Researcher: The target is an RNA polymerase sigma-70 region 2 domain-containing protein from Clostridium.

Target sequence: MLENINEQVMIIKNDKERVSLFINEYKQFIIAYCNKSLKRYIDINNDDEYSIALMAFYESIKSYDISKGSFFSYAQRVIKFRLIDYYRKNKTLLNEKSIEEDKENKDKFF

Starting antibody Fv, numbered sequentially along each chain: VH: QVQLLESGAVLARPGTSVKISCKASGFSITYYPLHWVKQRPGQGLEWIGGNYHVYDRVMYDPKFQGRVTITADTSTSTVFMELSSLRSEDTAVYYCARQGNGQLDYWGQGTLVTVSS VL: DIQMTQSPSSLSASVGDRVTITCKASQDILLILSWYQQKPEKAPKSLIYYASFLQDGVPSRFSGSGSGTDYTLTISSLQPEDFATYYCLQSLSNPWTFGGGTKVEIK

Structure prediction before any mutation:
């Protein structure tokens, strides 16, 4: 009966074209979640966070099943973990390169 | 330019059916879902359902499922809504609207359906 | 079904006032909330989607915020053309559900 988002993901997950259309529909949601999580506006053209979140969203579609609950809740958790992992690795990398970095760009975390 | 043009006002008797149309231009109804929204006089907005042609699916609010049929004709870029067993509370303006970015980004002008005895 | 409780149901304000309208969802809607403006005898017009993004052509005095169950539409400096009824919509879960509306009247 239900044509909700959770079952929509189950229908499309193995169809590349349908997955692409689904991602395009919700790519601004990914940006909204990143902005909220990071408490700043990300620059989708220059910030790694968007690319990381987009890939996490794609992986969420491929790994989703009904036992994971709400798809969007699951996707947000996967995005959150990937961003945390990125910052842990990027913080280490930034510390190694911080001698040369300009810290005036407070809207980015690399 | 995105446009949604709905069919003209309808006067109908209780117990009959009405079928109204929404012709789309400036985008493909194959890729952008079209939804129907009801507004009774002086009342708020109520979602009826949506046609997801790319997924070969139509979704309905359960309150309407059984009386409403939403169909599409891609050759004419038109989505239809048929409401059967009409009642007085079906008197309303019916809007079609396009789904983009998880919301209803473009709306038709509305079709007034009046059900009177 | 997700219930959307919109408040206030109506308000009166003067040109230049800051106006705040709220929507509360009966469960977490994960930022999948949009705002619409409807003037008398006209179709609704999209203002904001995914809680905080401005639809193209919408003046920057409109903004959206919130998360979880609580969302807010703000008009930073009310203009005469902002006289309208405003609706929120959750589009996370079927059926999609609108808030009851907020009628904004200019004093």
């Amino acid at each position: 009966m239900l044509e909700n988002i959770n079952e929509q993901v189950m229908i499309i997950k193995n169809d590349k074209e349908r997955v692409s259309l689904f991602i395009n529909e919700y790519k601004q949601f990914i940006i909204a979640y990143c902005n909220k999580s990071l408490k700043r506006y990300i620059d989708i053209n220059n910030d790694d966070e968007y690319s990381i979140a987009l890939m996490a969203f794609y992986e969420s579609i491929k790994s989703y099943d009904i036992s994971k609950g709400s798809f969007f809740s699951y996707a947000q958790r996967v995005i959150k973990f990937r961003l945390i992992d990125y910052y842990r690795k990027n913080k280490t990398l930034l510390n190694e390169k911080s001698i040369e970095e300009d810290k005036e760009n407070k809207d980015k975390f690399f | 330019q995105v446009q949604l043009l709905e069919s003209g006002a309808v006067l109908a008797r209780p117990g009959t059916s009405v079928k109204i149309s929404c012709k789309a231009s400036g985008f493909s109804i194959t890729y952008y879902p079209l939804h129907w929204v009801k507004q009774r006089p002086g009342q708020g907005l109520e979602w009826i359902g949506g046609n997801y042609h790319v997924y070969d699916r139509v979704m309905y609010d359960p309150k309407f499922q059984g009386r409403v049929t939403i169909t599409a004709d891609t050759s004419t870029s038109t989505v239809f809504m048929e409401l059967s067993s009409l009642r007085s509370e079906d008197t309303a303006v019916y809007y079609c609207a396009r789904q983009g970015n998880g919301q209803l980004d473009y709306w038709g002008q509305g079709t007034l359906v009046t059900v009177s005895s | 079904d997700i219930q959307m409780t919109q408040s206030p149901s109506s308000l009166s304000a003067s040109v230049g006032d800051r106006v705040t309208i709220t929507c509360k969802a009966s469960q977490d809607i994960l930022l999948i909330l949009s705002w619409y403006q409807q003037k008398p005898e006209k179709a609704p017009k999209s203002l904001i989607y995914y809680a905080s993004f401005l639809q193209d052509g919408v003046p920057s005095r409109f903004s959206g915020s919130g998360s979880g169950t609580d969302y807010t539409l703000t008009i930073s400096s009310l203009q005469p053309e902002d006289f309208a009824t405003y609706y929120c919509l959750q589009s996370l879960s079927n059926p999609w559900t609108f808030g009851g509306g907020t009628k904004v009247e200019i004093k």

Modeller: Every structure here is computed, and every effect on binding is a prediction from the modelled interface rather than a measurement.

Researcher: The first step puts asparagine in place of heavy Tyr55, a CDR-H2 residue lying against target Gln8 and Ile12. What happens?

Modeller: Predicted affinity is much lower, and the antibody no longer has a reliable placement. A small polar amide is probably a poor cover for this partly hydrophobic patch.

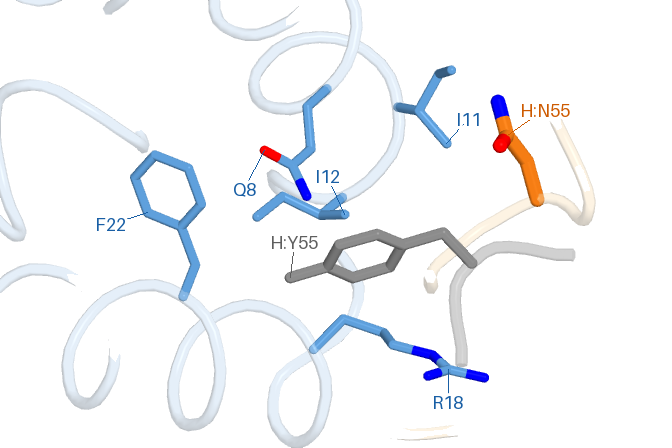
Asparagine (orange) in place of heavy Tyr55 (gray), with target residues in blue, including Gln8, Ile11 and Ile12. The close-ups each come from a single predicted structure, whose polar contacts are dashed; the text counts only contacts that most of the models share.

Researcher: What about isoleucine in place of heavy Asn101, in CDR-H3? The asparagine only grazes target Glu25 and Gln28.

Modeller: That is predicted to weaken binding sharply. The pose becomes uncertain, so contacts cannot explain it, though a branched hydrophobic residue may suit neither the loop nor its polar neighbors.

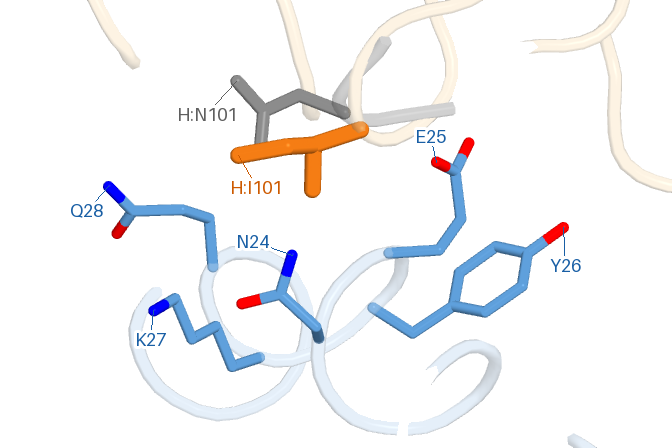
Isoleucine in place of heavy Asn101, laid onto the earlier pose, near target Asn24, Glu25 and Gln28.

Researcher: Next come phenylalanine in place of heavy His53, which has no consistent target contact, and tyrosine in place of light Leu30, which rests on target Phe72, Ser73 and Gln76.

Modeller: Predicted affinity is about the same, and the starting design remains the reference. Heavy Phe53 also stays off the target. Light Tyr30 keeps Phe72 and Ser73 but trades Gln76 for Ser70, apparently an even exchange.

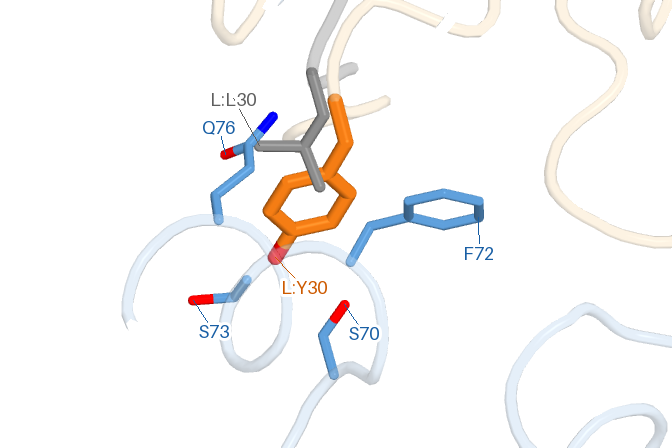
Tyrosine in place of light Leu30, with target Ser70, Phe72, Ser73 and Gln76.

Researcher: In CDR-L2, light Phe53 covers target Gln28, Ile31 and Ala32. How does asparagine in place of Phe53 fare?

Modeller: It is computed to be unfavorable. The asparagine hydrogen-bonds to the backbone of Gln28 but gives up the ring's packing, and light Leu31 loses target Ala32. The bond probably cannot repay the lost nonpolar contact.

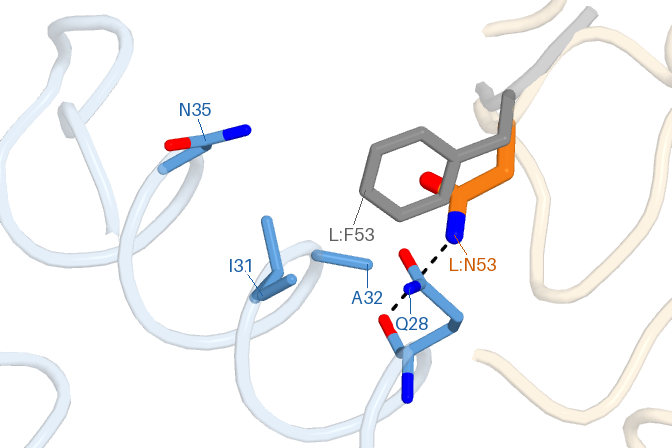
Asparagine in place of light Phe53, beside target Gln28, Ile31 and Ala32.

Researcher: Suppose tyrosine in place of light Leu30 returns, now with leucine in place of heavy Tyr31, which touches target Leu21 from CDR-H1.

Modeller: The pair is computed to be roughly neutral and is not kept. Heavy Leu31 still meets Leu21, suggesting that this contact needs no aromatic ring. Light Tyr30 again lies against target Ser70, Phe72 and Ser73.

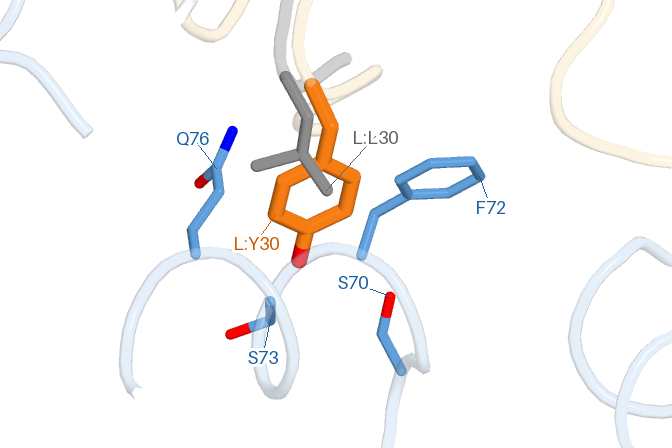
Tyrosine in place of light Leu30 in this second pairing, near target Ser70, Phe72 and Gln76.

Researcher: Light Leu31, in CDR-L1, sits against target Ala32, Tyr33 and Lys36. What does lysine in place of Leu31 do?

Modeller: It is computed to be strongly unfavorable, leaving no dependable pose. A plausible reason is that it brings a positive charge to a largely nonpolar spot beside the target's own Lys36.

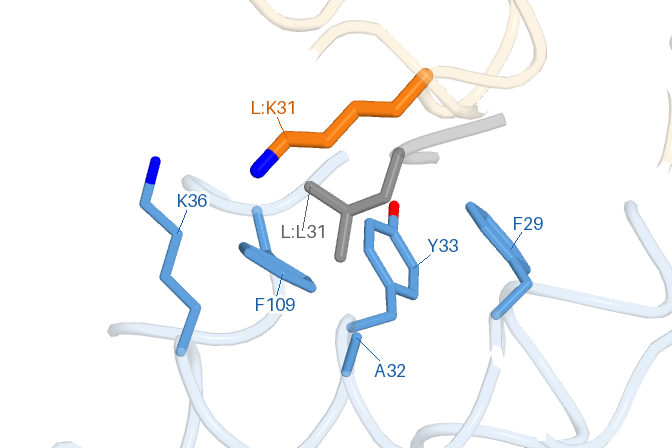
Lysine in place of light Leu31, with target Ala32, Tyr33 and Lys36.

Researcher: Now take leucine in place of light Ile32, which touches target Phe29 and Phe72, with isoleucine in place of light Phe53, over Gln28, Ile31 and Ala32.

Modeller: Predicted affinity is higher, and both edits enter the reference. Leu32 retains only Phe72 and Ile53 only Ala32. Light Leu31 moves from target Ala32 to Phe29, and light Leu92 from Phe72 to Glu3. The hydrophobic side chains may fit together better, but the contacts show no clear cause, and neither edit can be credited alone.

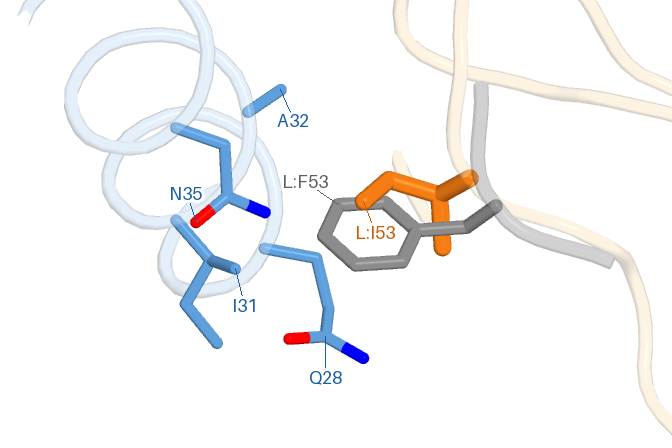
Isoleucine in place of light Phe53, near target Gln28, Ile31 and Ala32.

Researcher: Heavy Asn101 now brushes target Asn24, Glu25 and Gln28. What about serine in place of Asn101?

Modeller: This edit is predicted to weaken binding. Serine only skims Glu25, and light Leu30 loses a backbone hydrogen bond to target Gln76. Since isoleucine also scores below it, asparagine may offer a particular combination of reach and polarity.

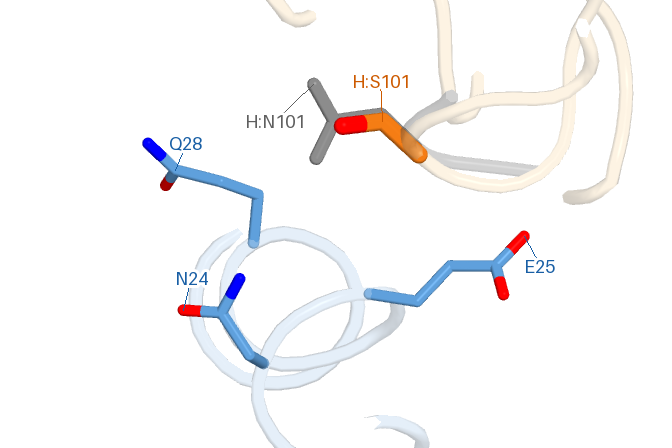
Serine in place of heavy Asn101, with target Asn24, Glu25 and Gln28.

Researcher: The next step is isoleucine in place of light Tyr49, a framework residue that leans on target Gln28.

Modeller: That is computed to be favorable, so Ile49 joins the reference. It still touches Gln28, while light Leu32 regains target Phe29 and light Leu92 regains Phe72. Light Leu31 lets go of Phe29, and light Tyr50 loses its hydrogen bond to the backbone of target Glu25. The smaller side chain may let the light chain settle better against the two phenylalanines.

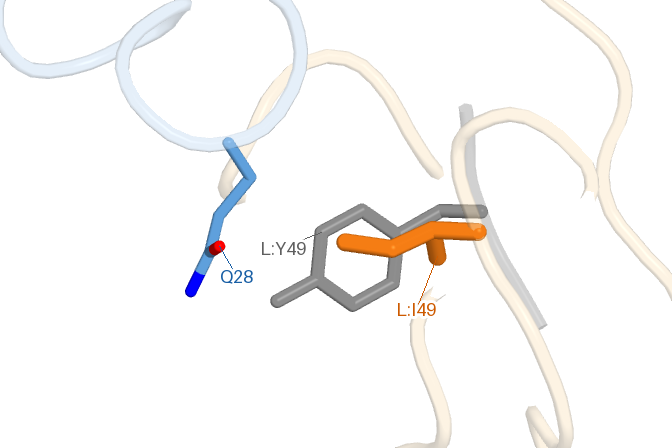
Isoleucine in place of light Tyr49, beside target Gln28.

Researcher: Consider glutamate in place of heavy Tyr55, still on target Gln8 and Ile12, with valine in place of heavy Arg57, which currently has no stable target contact.

Modeller: Together they are predicted to weaken binding greatly. Glu55 hydrogen-bonds to Gln8 and lies against Ile11 and Ile12, while Val57 just grazes Ile11. Burying a charge against isoleucines is probably costly, although losing the arginine may contribute.

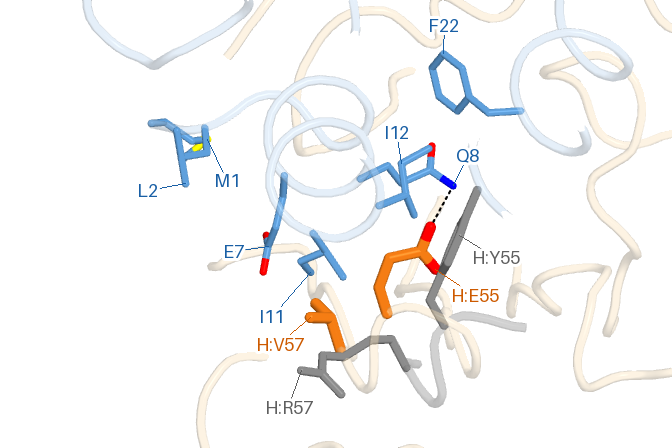
Glutamate in place of heavy Tyr55 and valine in place of heavy Arg57, near target Gln8, Ile11 and Ile12.

Researcher: And glutamine in place of heavy Gly100, which makes only glancing contact with target Glu25?

Modeller: Predicted affinity is lower. Glutamine makes the same faint contact, so the interface offers no explanation. CDR-H3 may need glycine's backbone freedom here.

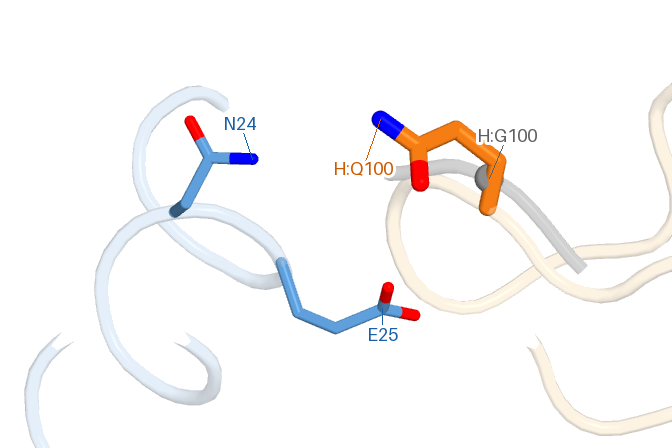
Glutamine in place of heavy Gly100, with target Asn24 and Glu25.

Researcher: Light Leu30 covers target Phe72, Ser73 and Gln76, with a backbone hydrogen bond to Gln76, and light Leu31 meets Tyr33 and Lys36. What follows from serine in place of Leu30 and tyrosine in place of Leu31?

Modeller: The combination is computed to be highly unfavorable, and the pose shifts. Ser30 hydrogen-bonds to target Ser70, while Tyr31 scarcely reaches Lys36 and Gln76. Light Leu32 loses Phe29 and light Leu92 loses Phe72. Removing both leucines seems to unseat the light chain from the aromatic patch.

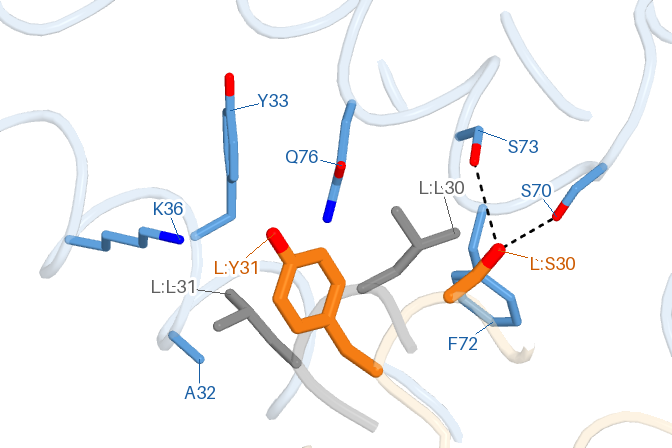
Serine in place of light Leu30 and tyrosine in place of light Leu31, near target Tyr33, Lys36, Ser70 and Phe72.

Researcher: Another pairing is valine in place of that same light Leu30, with tryptophan in place of heavy Val58, which has no lasting target contact.

Modeller: Here predicted affinity is lower. Trp58 gains a backbone-to-backbone hydrogen bond with target Leu2. Val30 keeps Phe72 and Gln76 but lacks the Ser73 contact and the hydrogen bond. Valine may be too short or tryptophan too bulky; this step cannot separate them.

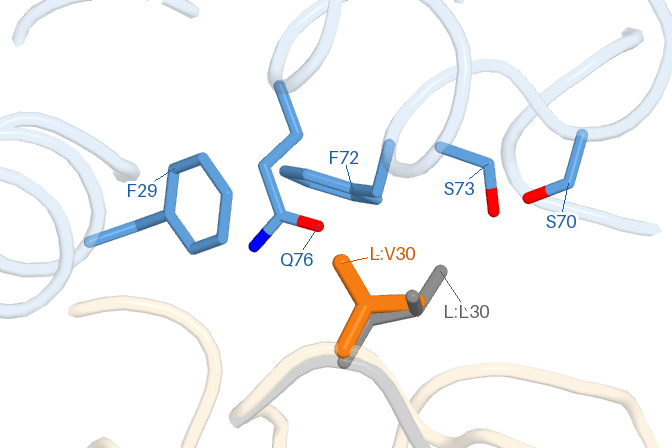
Valine in place of light Leu30, with target Phe72, Ser73 and Gln76.

Researcher: What about leucine in place of heavy Tyr55, against target Gln8 and Ile12?

Modeller: It is predicted to strengthen binding and is carried into the reference. Leu55 lies against Gln8 and Arg18. The heavy chain also engages the start of the target chain: Tyr52 meets Leu2, Tyr60 meets Met1, and Val58 forms a backbone-to-backbone hydrogen bond with Leu2. A compact nonpolar side chain probably suits the patch while letting CDR-H2 sit closer to that segment.

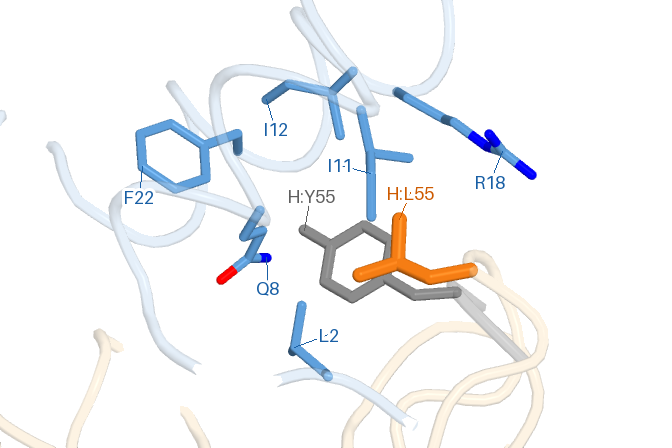
Leucine in place of heavy Tyr55, among target Leu2, Gln8, Ile12 and Arg18.

Researcher: With heavy Val58 bonded to target Leu2 through its backbone, how does phenylalanine in place of Val58 do?

Modeller: The edit is computed to be unfavorable. Phe58 makes no consistent target contact, heavy Arg57 loses Met1, and heavy Leu55 loses Arg18, despite new contacts from heavy Tyr52 and Val54. The ring may reposition the loop, since bulk alone need not prevent the backbone bond, as tryptophan shows.

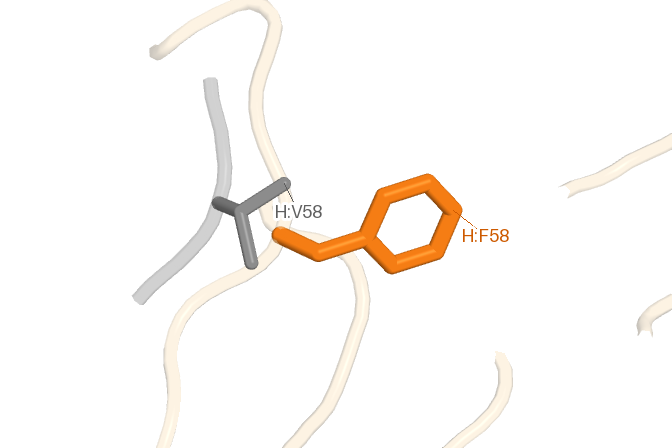
Phenylalanine in place of heavy Val58, with no target residue near enough to draw.

Researcher: Then histidine in place of heavy Leu55, which touches target Gln8 and Arg18?

Modeller: Predicted affinity is far lower. Histidine keeps both contacts and adds a hydrogen bond to Gln8, but heavy Tyr52 and Val58 release target Leu2, and heavy Asn101 loses its packing on Gln28. As with asparagine and glutamate, polarity seems ill suited to this position, even with a bonding partner available.

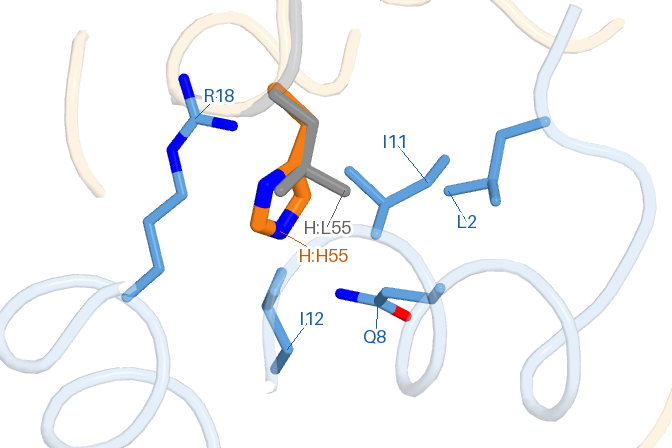
Histidine in place of heavy Leu55, near target Leu2, Gln8 and Arg18.

Researcher: In CDR-L3, light Asn94 hydrogen-bonds to the backbone of target Glu3. What happens with tryptophan in place of Asn94?

Modeller: It is predicted to weaken binding by a wide margin. Tryptophan spreads across target Leu2, Glu3, Asn4 and Ile5, but the hydrogen bond goes. Heavy Tyr52, Leu55 and Arg57 lose Leu2, Arg18 and Met1, respectively. The large ring probably pulls this segment out of its fit with the heavy chain.

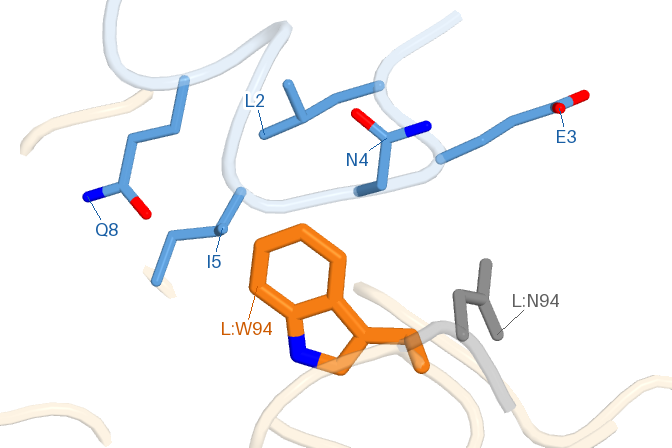
Tryptophan in place of light Asn94, with target Leu2, Glu3, Asn4 and Ile5.

Researcher: Take tyrosine in place of heavy Leu55, on target Gln8 and Arg18, with methionine in place of light Ile53, now on Gln28 and Ala32.

Modeller: Predicted affinity is lower for the pair. Met53 adds target Ile31, and Tyr55 returns to Gln8 and Ile12, while heavy Tyr52 loses Leu2 and heavy Arg57 loses Met1 and Leu2. This fits the earlier preference for leucine at heavy 55, though methionine's share is unknown.

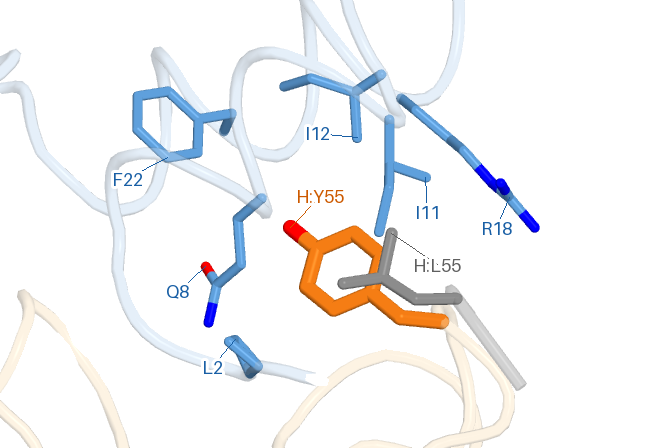
Tyrosine in place of heavy Leu55, near target Leu2, Gln8, Ile12 and Arg18.

Researcher: Which design comes out best overall?

Modeller: The reference carrying heavy Leu55 with light Leu32, Ile49 and Ile53. Its predicted affinity is much higher than the starting design's, and its interface is modelled with confidence.

Its sequence is: VH: QVQLLESGAVLARPGTSVKISCKASGFSITYYPLHWVKQRPGQGLEWIGGNYHVLDRVMYDPKFQGRVTITADTSTSTVFMELSSLRSEDTAVYYCARQGNGQLDYWGQGTLVTVSS VL: DIQMTQSPSSLSASVGDRVTITCKASQDILLLLSWYQQKPEKAPKSLIIYASILQDGVPSRFSGSGSGTDYTLTISSLQPEDFATYYCLQSLSNPWTFGGGTKVEIK

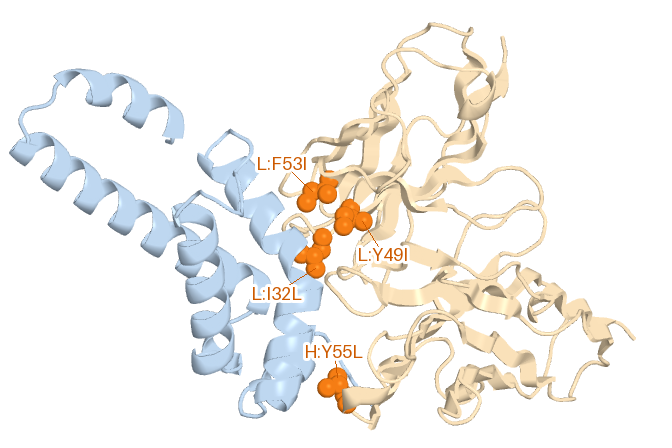
The whole final complex, with the target pale blue, the antibody pale orange and the changed side chains as orange spheres.

Researcher: So what does this target want from a binder?

Modeller: The predictions favor medium-sized hydrophobic side chains on its helices. Light Leu30, Leu31, Leu32 and Leu92 cover target Phe29, Tyr33 and Phe72, with tyrosine apparently tolerated at light 30. Light Ile49 and Ile53 flank Tyr50 around target Gln28. On the heavy chain, tyrosine or leucine at 31 meets target Leu21, and leucine is preferred at 55, against Gln8 and Arg18.

They also favor keeping the polar anchors: heavy Gln99 and Gly102 bonded to target Glu25, with Gly100 and Asn101 unchanged between them, heavy Val58 paired with the backbone of Leu2, and light Asn94 bonded to the backbone of Glu3.

The edits to avoid, on these predictions, are strongly polar or charged residues at heavy 55, light 31 and light 53, and large rings at heavy 58 and light 94. An extra hydrogen bond or a broader contact is not expected to help when it costs the surrounding fit.